User: This site poses a two-sided chemical problem. Leucines, alanines and a proline want greasy cover, while arginines and an aspartate want partners of opposite charge, all within one small patch. The target is a TldD/PmbA family protein from Hyphomicrobiales, perhaps just one domain of it.
Target sequence: MDADRIVALVTAAGIELTDRRRSAKGDGWSLSFSNGTTVEVGDDGSARIAGKGARAVATLLDLPAASRGT
Starting antibody Fv, VH then VL: VH: EVQLVESGGGVVQPGGSLRLSCAASGFTLSDYSMHWVRQAPGKGLEWVSVIYADTGDIYYADSVKGRFSISRDDSKNSLYLQMNSLRTEDTALYYCAKRLGSVSRGEVEPLSGLGVWGQGTTVTVSS VL: QSVLTQPPSASGTPGQRVTISCSGSSSNIGDDLVNWYQQLPGTAPKLLIYSNNKRPSGVPDRFSGSKSGTSASLAISGLQSEDEADYYCAAVDDNEELVFGGGTKLTVL

This is the structural model for those sequences.
Amino acid sequence: MDADRIVALVTAAGIELTDRRRSAKGDGWSLSFSNGTTVEVGDDGSARIAGKGARAVATLLDLPAASRGT
Amino acid sequence: EVQLVESGGGVVQPGGSLRLSCAASGFTLSDYSMHWVRQAPGKGLEWVSVIYADTGDIYYADSVKGRFSISRDDSKNSLYLQMNSLRTEDTALYYCAKRLGSVSRGEVEPLSGLGVWGQGTTVTVSS
Amino acid sequence: QSVLTQPPSASGTPGQRVTISCSGSSSNIGDDLVNWYQQLPGTAPKLLIYSNNKRPSGVPDRFSGSKSGTSASLAISGLQSEDEADYYCAAVDDNEELVFGGGTKLTVL
């Protein structure tokens, strides 16, 4: 799952993207959403969901909240 | 047409076992998160178990942990619930249910929730 | 016992607007999306509302959902006799368990 796809799924639910930046290591993206959720998505397709509202974003992405989503 | 058909219910004594089957048609079962949900006579809905499509992670309700086991067989496009050490409080109509949308199929709409249900199969645990 | 609390019954007359509440906590509704299911007598449940306020294809727009804090609400406007059914809210909790409300029996008078 890539950054563009994650943005499409989450924003279709009415949760807005507020920031998108390259990760500090340069191997992925850091996505911030209006409900307080952050998603760290690697270029390898790995994803980590954290922050307020992470359960809702995990539900939209069909992942458990503990997200092993790599 | 998307369909789910449950089978394998019956009458069993306390401590007995049953295996429920859920045959899927019109979609590839492994592309979707799948659930078992039960309903005791005259009572509300109670979630039993899920198997996630992508991760394959499995979760159970506390009331069935250690007694029930969810599985799927991709070659038969079928979901199963193995029920061991059955109790009278397990008496219910058992539904299988499919998540409305599949992230693993590249869908871009947030189609969460249990969108397709079977008609259920009845389990009666009685002496 | 249900973690999501619904009134056990509700009633209205045809054409009226009725609301059904669903009260939870920060560990379920507060952090997740809410779904609603309709169950007509003798039938399997049907998804009525997903993602708090979205309607699947075929669900009329007189059904609407909302969420505020740790509570959710289903509203039915223009009440019809065929709306007589049981209604359940649902959300996933912090333990990865899908939790249903206790259900509300709606009677159309």
How does the starting design meet that problem?

Expert: First, a caution: everything here, structures and outcomes alike, comes from computation, and no experiment has checked any of it. Numbering runs sequentially along each chain; H: and L: mark the antibody, and residues without a prefix belong to the target. In the model, H:V103 in CDR-H3 sits among M1, L9, L61 and D62, and its backbone hydrogen-bonds to R5. H:P110 covers A12, A13 and L60. H:Y52 in CDR-H2 lies over D62, L63 and P64. The charges are paired too: H:R99 forms a salt bridge with D62, and L:E96 forms one with R55. L:L33 rests on A56 and L60, while L:D32 lies against R55 and hydrogen-bonds to T59.

User: Start with H:D54I in CDR-H2. The aspartate only grazes L63. What does an isoleucine do there?

Expert: The substitution is predicted to strengthen binding, so this mutant becomes the current lead and H:I54 is carried forward. The isoleucine now lies firmly against L63, and the backbone of L:D93 gains a hydrogen bond to R55. A likely reason is that a greasy side chain suits a leucine neighbor better than a charged one does.

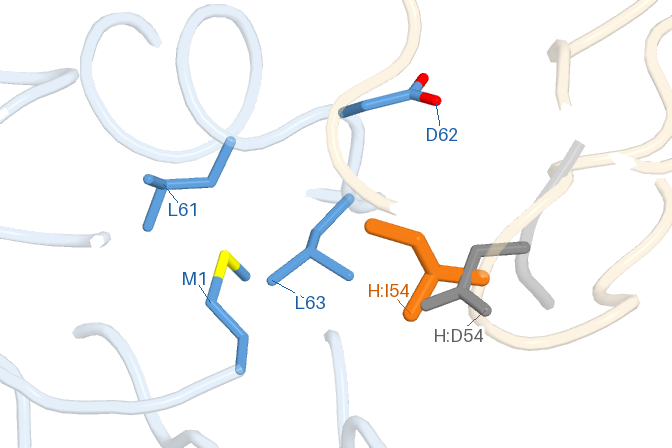
Close-up of H:D54I, with the old side chain gray, the new one orange, and target residues M1, L61, D62 and L63 blue. The close-ups each come from a single predicted structure, whose polar contacts are dashed; the text follows the consensus of the predictions, so the two can differ.

User: Next, a triple mutant: H:S33A in CDR-H1, H:I58A in CDR-H2 and H:V103T in CDR-H3. H:S33 hydrogen-bonds to D62, H:I58 has no steady contact with the target, and H:V103 holds the greasy spot you described.

Expert: The calculation strongly disfavors it, and the lead stays as it was. H:T103 loses every steady contact its predecessor had. H:A33 keeps only a backbone hydrogen bond to D62, and H:A58 still touches nothing steadily. Elsewhere, H:D57 comes off P64, H:R99 loses its bond to the backbone of T59, and H:E107 loses its backbone bond to R5. Threonine's polarity may fit poorly among M1, L9 and L61, but the three substitutions can't be separated.

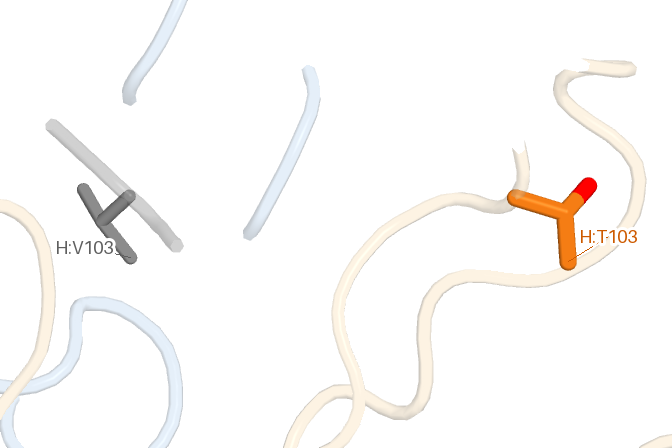
Close-up of H:V103T, with the old binder laid onto the new pose; no target residue is close enough to be drawn.

User: Now H:Y52E, L:L33K and L:V92F together. H:Y52 covers D62, L63 and P64, L:L33 rests on A56 and L60, and L:V92 in CDR-L3 lightly touches R55 in the current lead. How does that mutant do?

Expert: It comes out far behind in the prediction, so none of the three is kept. The model doesn't settle on a trustworthy bound arrangement, which means no new contacts can be read from it. One plausible contributor is charge: the glutamate would bring a negative group to a spot beside D62, which is negative as well. The trio gives no way to apportion the blame.

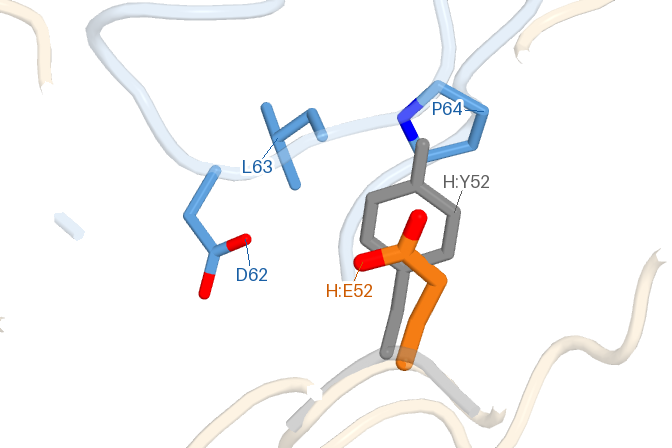
Close-up of H:Y52E, with the variant laid onto the earlier design's pose; target residues D62, L63 and P64 are drawn.

User: What about a pair, H:L111K and L:V92I? H:L111, late in CDR-H3, has no steady contact with the target, and L:V92 still just brushes R55.

Expert: This pair is favored by the calculation. The mutant becomes the current lead, carrying H:K111 and L:I92 along with H:I54. L:I92 now packs against R55, perhaps because isoleucine is a little larger than valine. H:K111 still makes no steady contact. That makes the light-chain change the easier one to rationalize, but neither was tried alone, so the gain belongs to the pair.

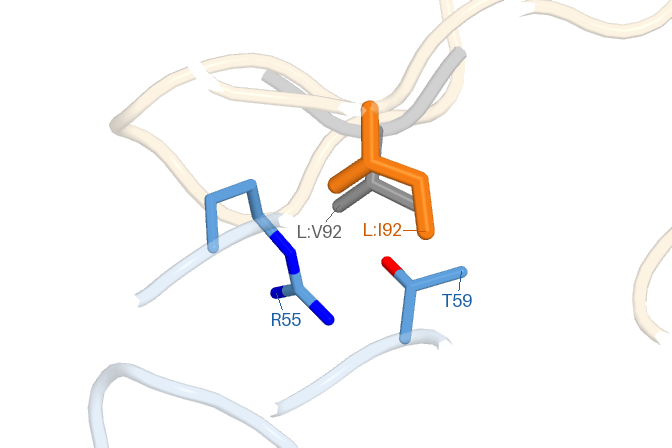
Close-up of L:V92I, with target residues R55 and T59 drawn.

User: Then a very small step, H:S104T in CDR-H3. The serine has no steady contact with the target.

Expert: The prediction puts this mutant about level with the current lead, and the lead is left unchanged. The threonine makes no steady contact either. Both side chains are small and carry a hydroxyl, so a near-tie is unsurprising.

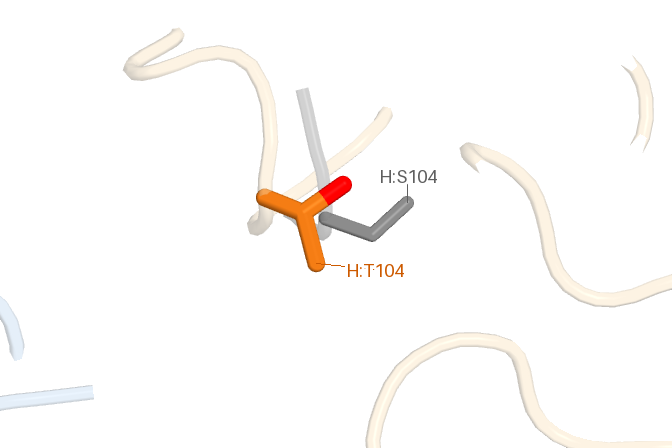
Close-up of H:S104T; no target residue is close enough to be drawn.

User: Back to H:Y52, still lying over D62, L63 and P64. How does H:Y52L compare, on its own this time?

Expert: It is predicted to weaken binding, and the tyrosine stays. H:L52 keeps its contact with P64 but loses D62 and L63. Nearby, H:D57 comes away from P64 and H:V103 loses its contact with D62. Leucine is greasy but smaller than tyrosine and not aromatic, so it probably can't span the same three residues.

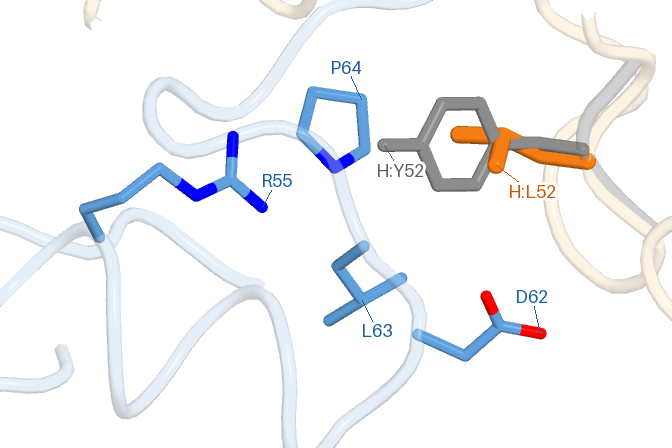
Close-up of H:Y52L, with target residues R55, D62, L63 and P64 drawn.

User: Here is another triple: H:A53G in CDR-H2, with H:S104T and H:V108G in CDR-H3. H:A53 sits at the edge of D62, H:S104 has no steady contact, and H:V108 lightly touches A8, L9 and A12.

Expert: The mutant comes out ahead in the prediction and becomes the current lead, with H:G53, H:T104 and H:G108 carried forward. The new residues themselves touch little: H:G53 nothing steady, H:T104 the fringe of R5, H:G108 the fringes of L9 and A12. The gains are next door. The backbone of H:S33 now hydrogen-bonds to D62, H:E109 lies against A12, and H:P110 reaches A13. Trimming two side chains to glycine may give the neighbors room to settle. H:S104T made little difference alone in the earlier lead, but the credit still goes to the set.

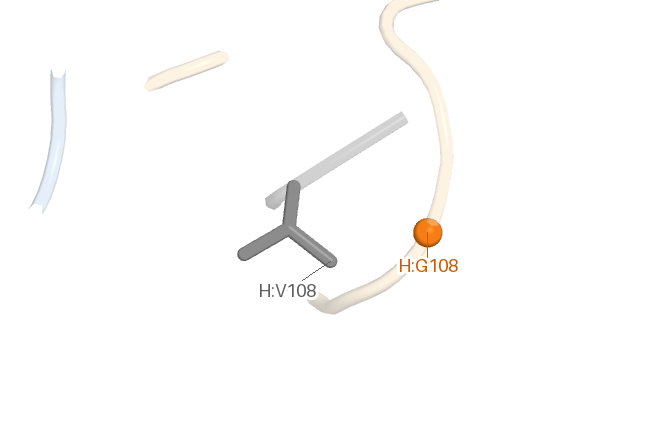
Close-up of H:V108G, with the old binder laid onto the new pose; no target residue is close enough to be drawn.

User: Try H:D31M in CDR-H1, H:V103L and L:L33F together. H:D31 grazes D62, H:V103 has its full set of contacts with M1, L9, L61, D62 and R5, and L:L33 covers A56 and L60.

Expert: Binding is predicted to weaken by a large margin, and the lead stands. H:L103 touches only M1 and loses the backbone hydrogen bond to R5, while H:M31 has no steady contact. L:F33 actually covers more, adding T59 to A56 and L60, and H:S102 gains a hydrogen bond to the backbone of L60. Those additions evidently don't compensate. Leucine's extra size may be too much for valine's place, though that is only one of three changes.

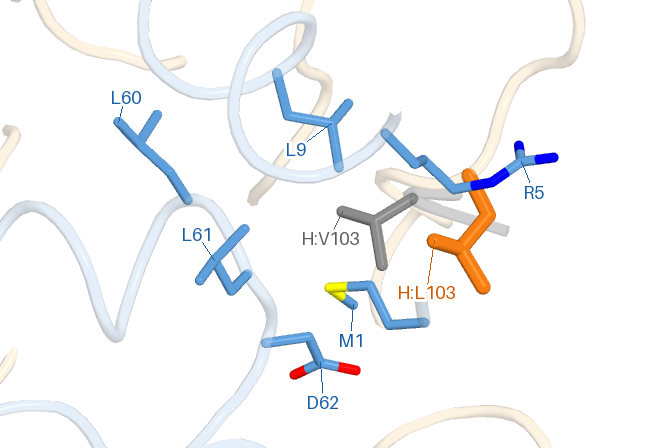
Close-up of H:V103L, with target residues M1, R5, L9, L60, L61 and D62 drawn.

User: And something much bigger, H:V103W with H:T104F? The valine keeps the same contacts as before, and H:T104 only skims R5.

Expert: That mutant is strongly disfavored by the calculation, so both residues revert. Yet H:W103 still lies against M1, L9 and L61, keeps the backbone bond to R5, and adds a side-chain hydrogen bond to the backbone of L61. It gives up D62, and H:F104 still only skims R5. Elsewhere, H:G106 loses its backbone bond to R5 and H:E109 its contact with A12. Two bulky aromatics may crowd the loop, but the contacts alone don't account for so large a drop.

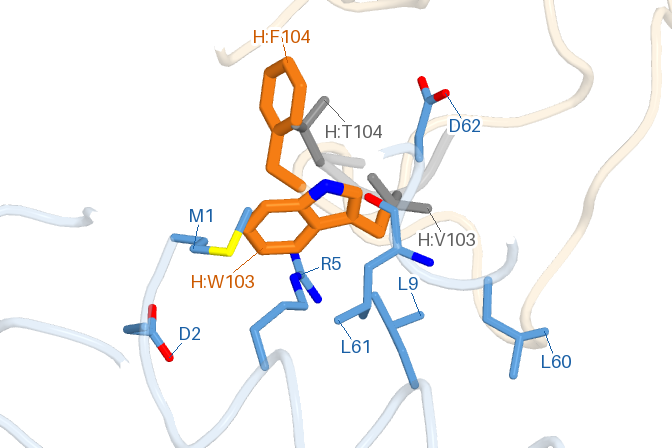
Close-up of H:V103W and H:T104F, with target residues M1, D2, R5, L9, L60, L61 and D62 drawn.

User: What does H:Y32N do in CDR-H1? The tyrosine makes only light contact with D62.

Expert: The prediction has it behind the current lead, which is kept. The asparagine touches D62 just as lightly, so the position itself shows no difference. The visible losses are in CDR-H3, where H:G106 drops its backbone bond to R5 and H:E109 leaves A12. Losing a large aromatic side chain may matter indirectly, but the contacts don't prove it.

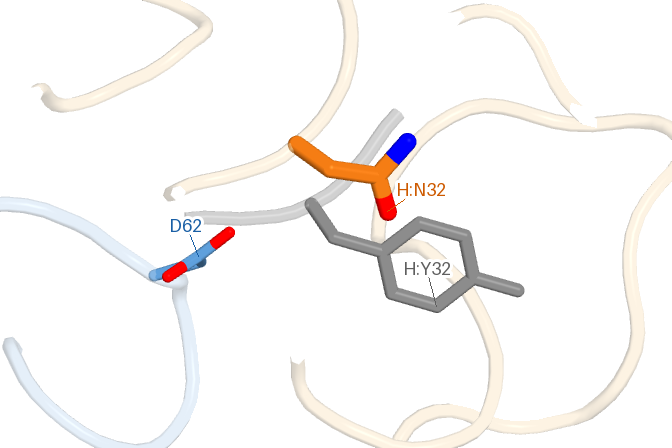
Close-up of H:Y32N, with target residue D62 drawn.

User: H:E109 rests against A12, which is greasy. Does H:E109L, by itself, suit that neighbor?

Expert: It falls far behind in the prediction, and the glutamate remains. The leucine still rests against A12, and the one recorded loss is the contact between H:P110 and A13. Matching grease to grease sounds sensible here, but these contacts don't explain the size of the penalty.

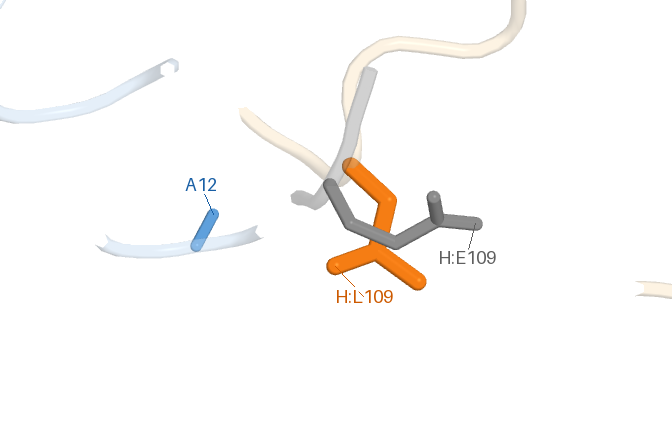
Close-up of H:E109L, with target residue A12 drawn.

User: Now three aromatics at once: H:D57F in CDR-H2, H:V103F, and L:D32Y in CDR-L1. H:D57 lies on P64, H:V103 is in its usual place, and L:D32 lies against R55 and hydrogen-bonds to T59.

Expert: The calculation disfavors this mutant heavily, and the lead is untouched. No dependable bound arrangement emerges, so there are no new contacts to interpret. Replacing L:D32 removes a negative charge beside the positive R55, which could hurt, but so could either of the other substitutions.

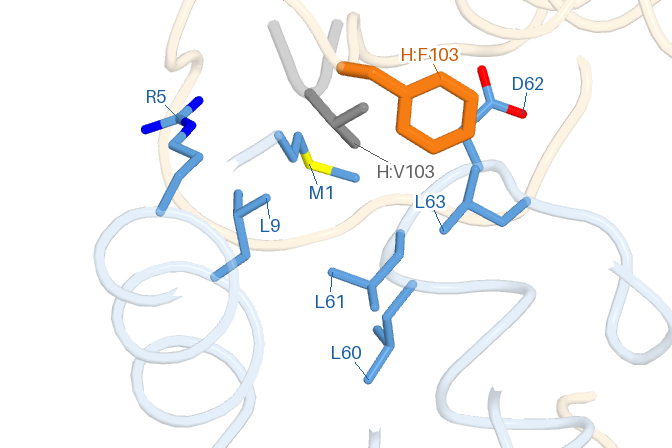
Close-up of H:V103F, with the variant laid onto the earlier design's pose; target residues M1, R5, L9, L60, L61, D62 and L63 are drawn.

User: A gentler one, then: H:D31E, where the aspartate sits at the fringe of D62.

Expert: There is essentially no change in predicted binding, and the lead keeps its aspartate. The glutamate also stays at the fringe of D62. The charge is the same and the side chain only slightly longer, which fits so small an effect.

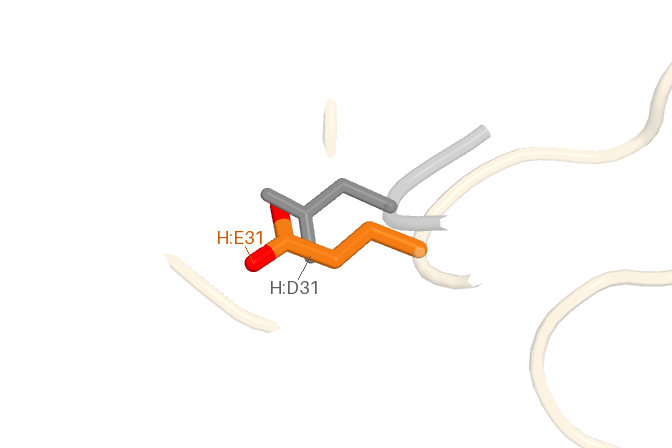
Close-up of H:D31E; no target residue is close enough to be drawn.

User: Consider H:Y52H, H:G108V and L:D93Q in one mutant. H:Y52 covers D62, L63 and P64, H:G108 skirts L9 and A12, and L:D93 in CDR-L3 skirts R55.

Expert: It is predicted to bind far more weakly, so none is adopted. H:H52 gains a hydrogen bond to D62 but gives up its cover of L63 and P64. H:V108 and L:Q93 make only light contacts, as before. H:S33 loses its backbone bond to D62, H:E109 leaves A12, and the backbone bond to R5 passes from H:G106 to H:E107. Histidine is smaller than tyrosine and may cover too little, but the substitutions are tangled together.

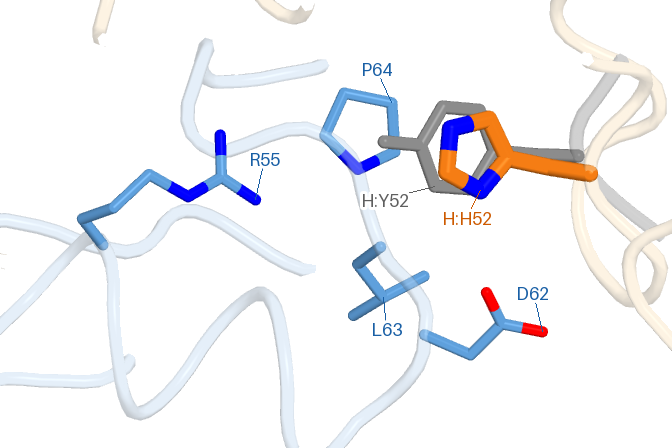
Close-up of H:Y52H, with target residues R55, D62, L63 and P64 drawn.

User: R5 is positively charged and right beside H:V103, which touches M1, L9, L61 and D62. Could H:V103E, alone, make use of it?

Expert: The salt bridge with R5 does form, yet the mutant comes out far behind in the prediction, and the valine stays. The glutamate loses the valine's packing and its backbone bond to R5. H:P110 shifts from L9 to A12, H:E109 leaves A12, and H:G106 loses its bond to R5. A charged group probably sits badly among greasy residues and close to the negative D62, and one new ion pair doesn't make up for that.

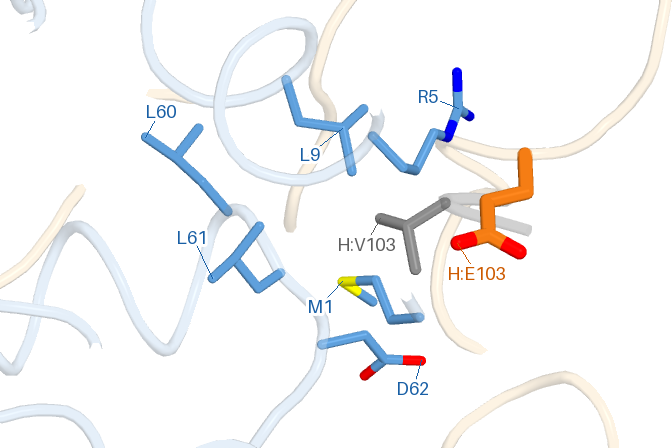
Close-up of H:V103E, with target residues M1, R5, L9, L60, L61 and D62 drawn.

User: Then what of H:S102E, one position earlier? The serine just brushes R5.

Expert: The calculation disfavors it, and the serine is retained. Despite the opposite charges, the glutamate only brushes R5 and no salt bridge appears. H:P110 picks up A12 as H:E109 lets go of it. These small shifts leave the result largely unexplained.

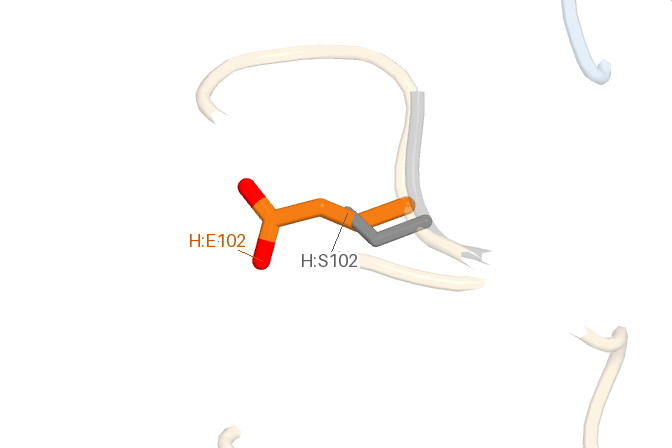
Close-up of H:S102E; no target residue is close enough to be drawn.

User: What about H:V103I, H:P110A and L:D32E together? The valine has its usual contacts, H:P110 covers L9, A13 and L60, and L:D32 lies on R55 and bonds to T59.

Expert: Predicted binding drops sharply, and the current lead holds. H:I103 keeps M1, L9 and L61 but loses D62 and the backbone bond to R5. H:A110 reaches only L60, as might be expected of a smaller side chain. L:E32 does well by its contacts, lying on R55 and T59 and hydrogen-bonding to T59 and the backbone of A56, but L:I92 comes off R55. The three effects can't be told apart.

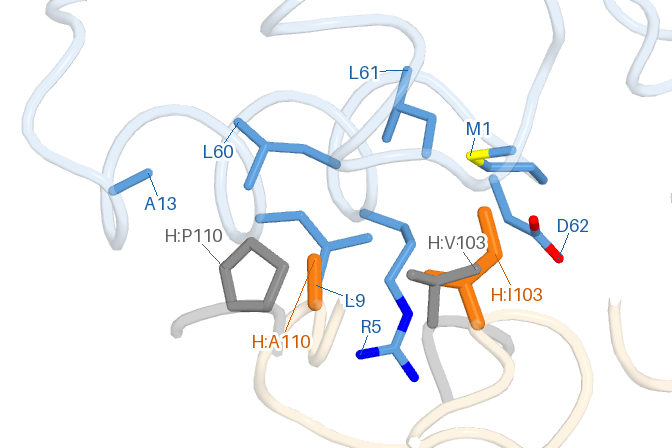
Close-up of H:V103I and H:P110A, with target residues M1, R5, L9, A13, L60, L61 and D62 drawn.

User: So which design ends up in front, and how far is it from the start?

Expert: The best is the lead carrying H:G53, H:I54, H:T104, H:G108, H:K111 and L:I92, and it is predicted to bind far more strongly than the starting design.
Best design, VH then VL: VH: EVQLVESGGGVVQPGGSLRLSCAASGFTLSDYSMHWVRQAPGKGLEWVSVIYGITGDIYYADSVKGRFSISRDDSKNSLYLQMNSLRTEDTALYYCAKRLGSVTRGEGEPKSGLGVWGQGTTVTVSS VL: QSVLTQPPSASGTPGQRVTISCSGSSSNIGDDLVNWYQQLPGTAPKLLIYSNNKRPSGVPDRFSGSKSGTSASLAISGLQSEDEADYYCAAIDDNEELVFGGGTKLTVL

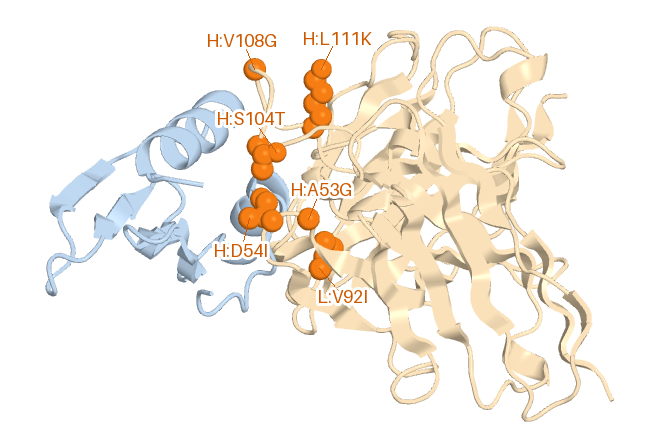
The whole final complex, with the target pale blue, the binder pale orange, and the side chains that differ from the start shown as orange spheres.

User: What, then, does this target want from a binder?

Expert: The predictions favor a compact greasy residue at H:103, set among M1, L9 and L61. Valine outranks every replacement tried, whether polar, charged, larger aliphatic or aromatic, though only glutamate was tested alone. At H:52 they favor a broad aromatic over D62, L63 and P64: leucine alone loses ground, and glutamate and histidine sit in losing groups. Isoleucine at H:54 suits L63.

Charge needs care. H:R99 pairs with D62 and L:E96 with R55; neither was varied, so keeping them is sensible rather than proven. An acid is favored at H:109, while H:31 accepts either acid. New acids near R5, at H:102 or H:103, are best avoided.

Other advice is softer. H:Y32 is worth keeping. Glycines at H:53 and H:108 came in with a winning set, and isoleucine at L:92 with a winning pair. Changes at H:P110, L:D32 and L:L33 appeared only in losing groups, so leaving those residues alone is the cautious choice. Above all, a new contact is not enough if it costs the greasy packing around it.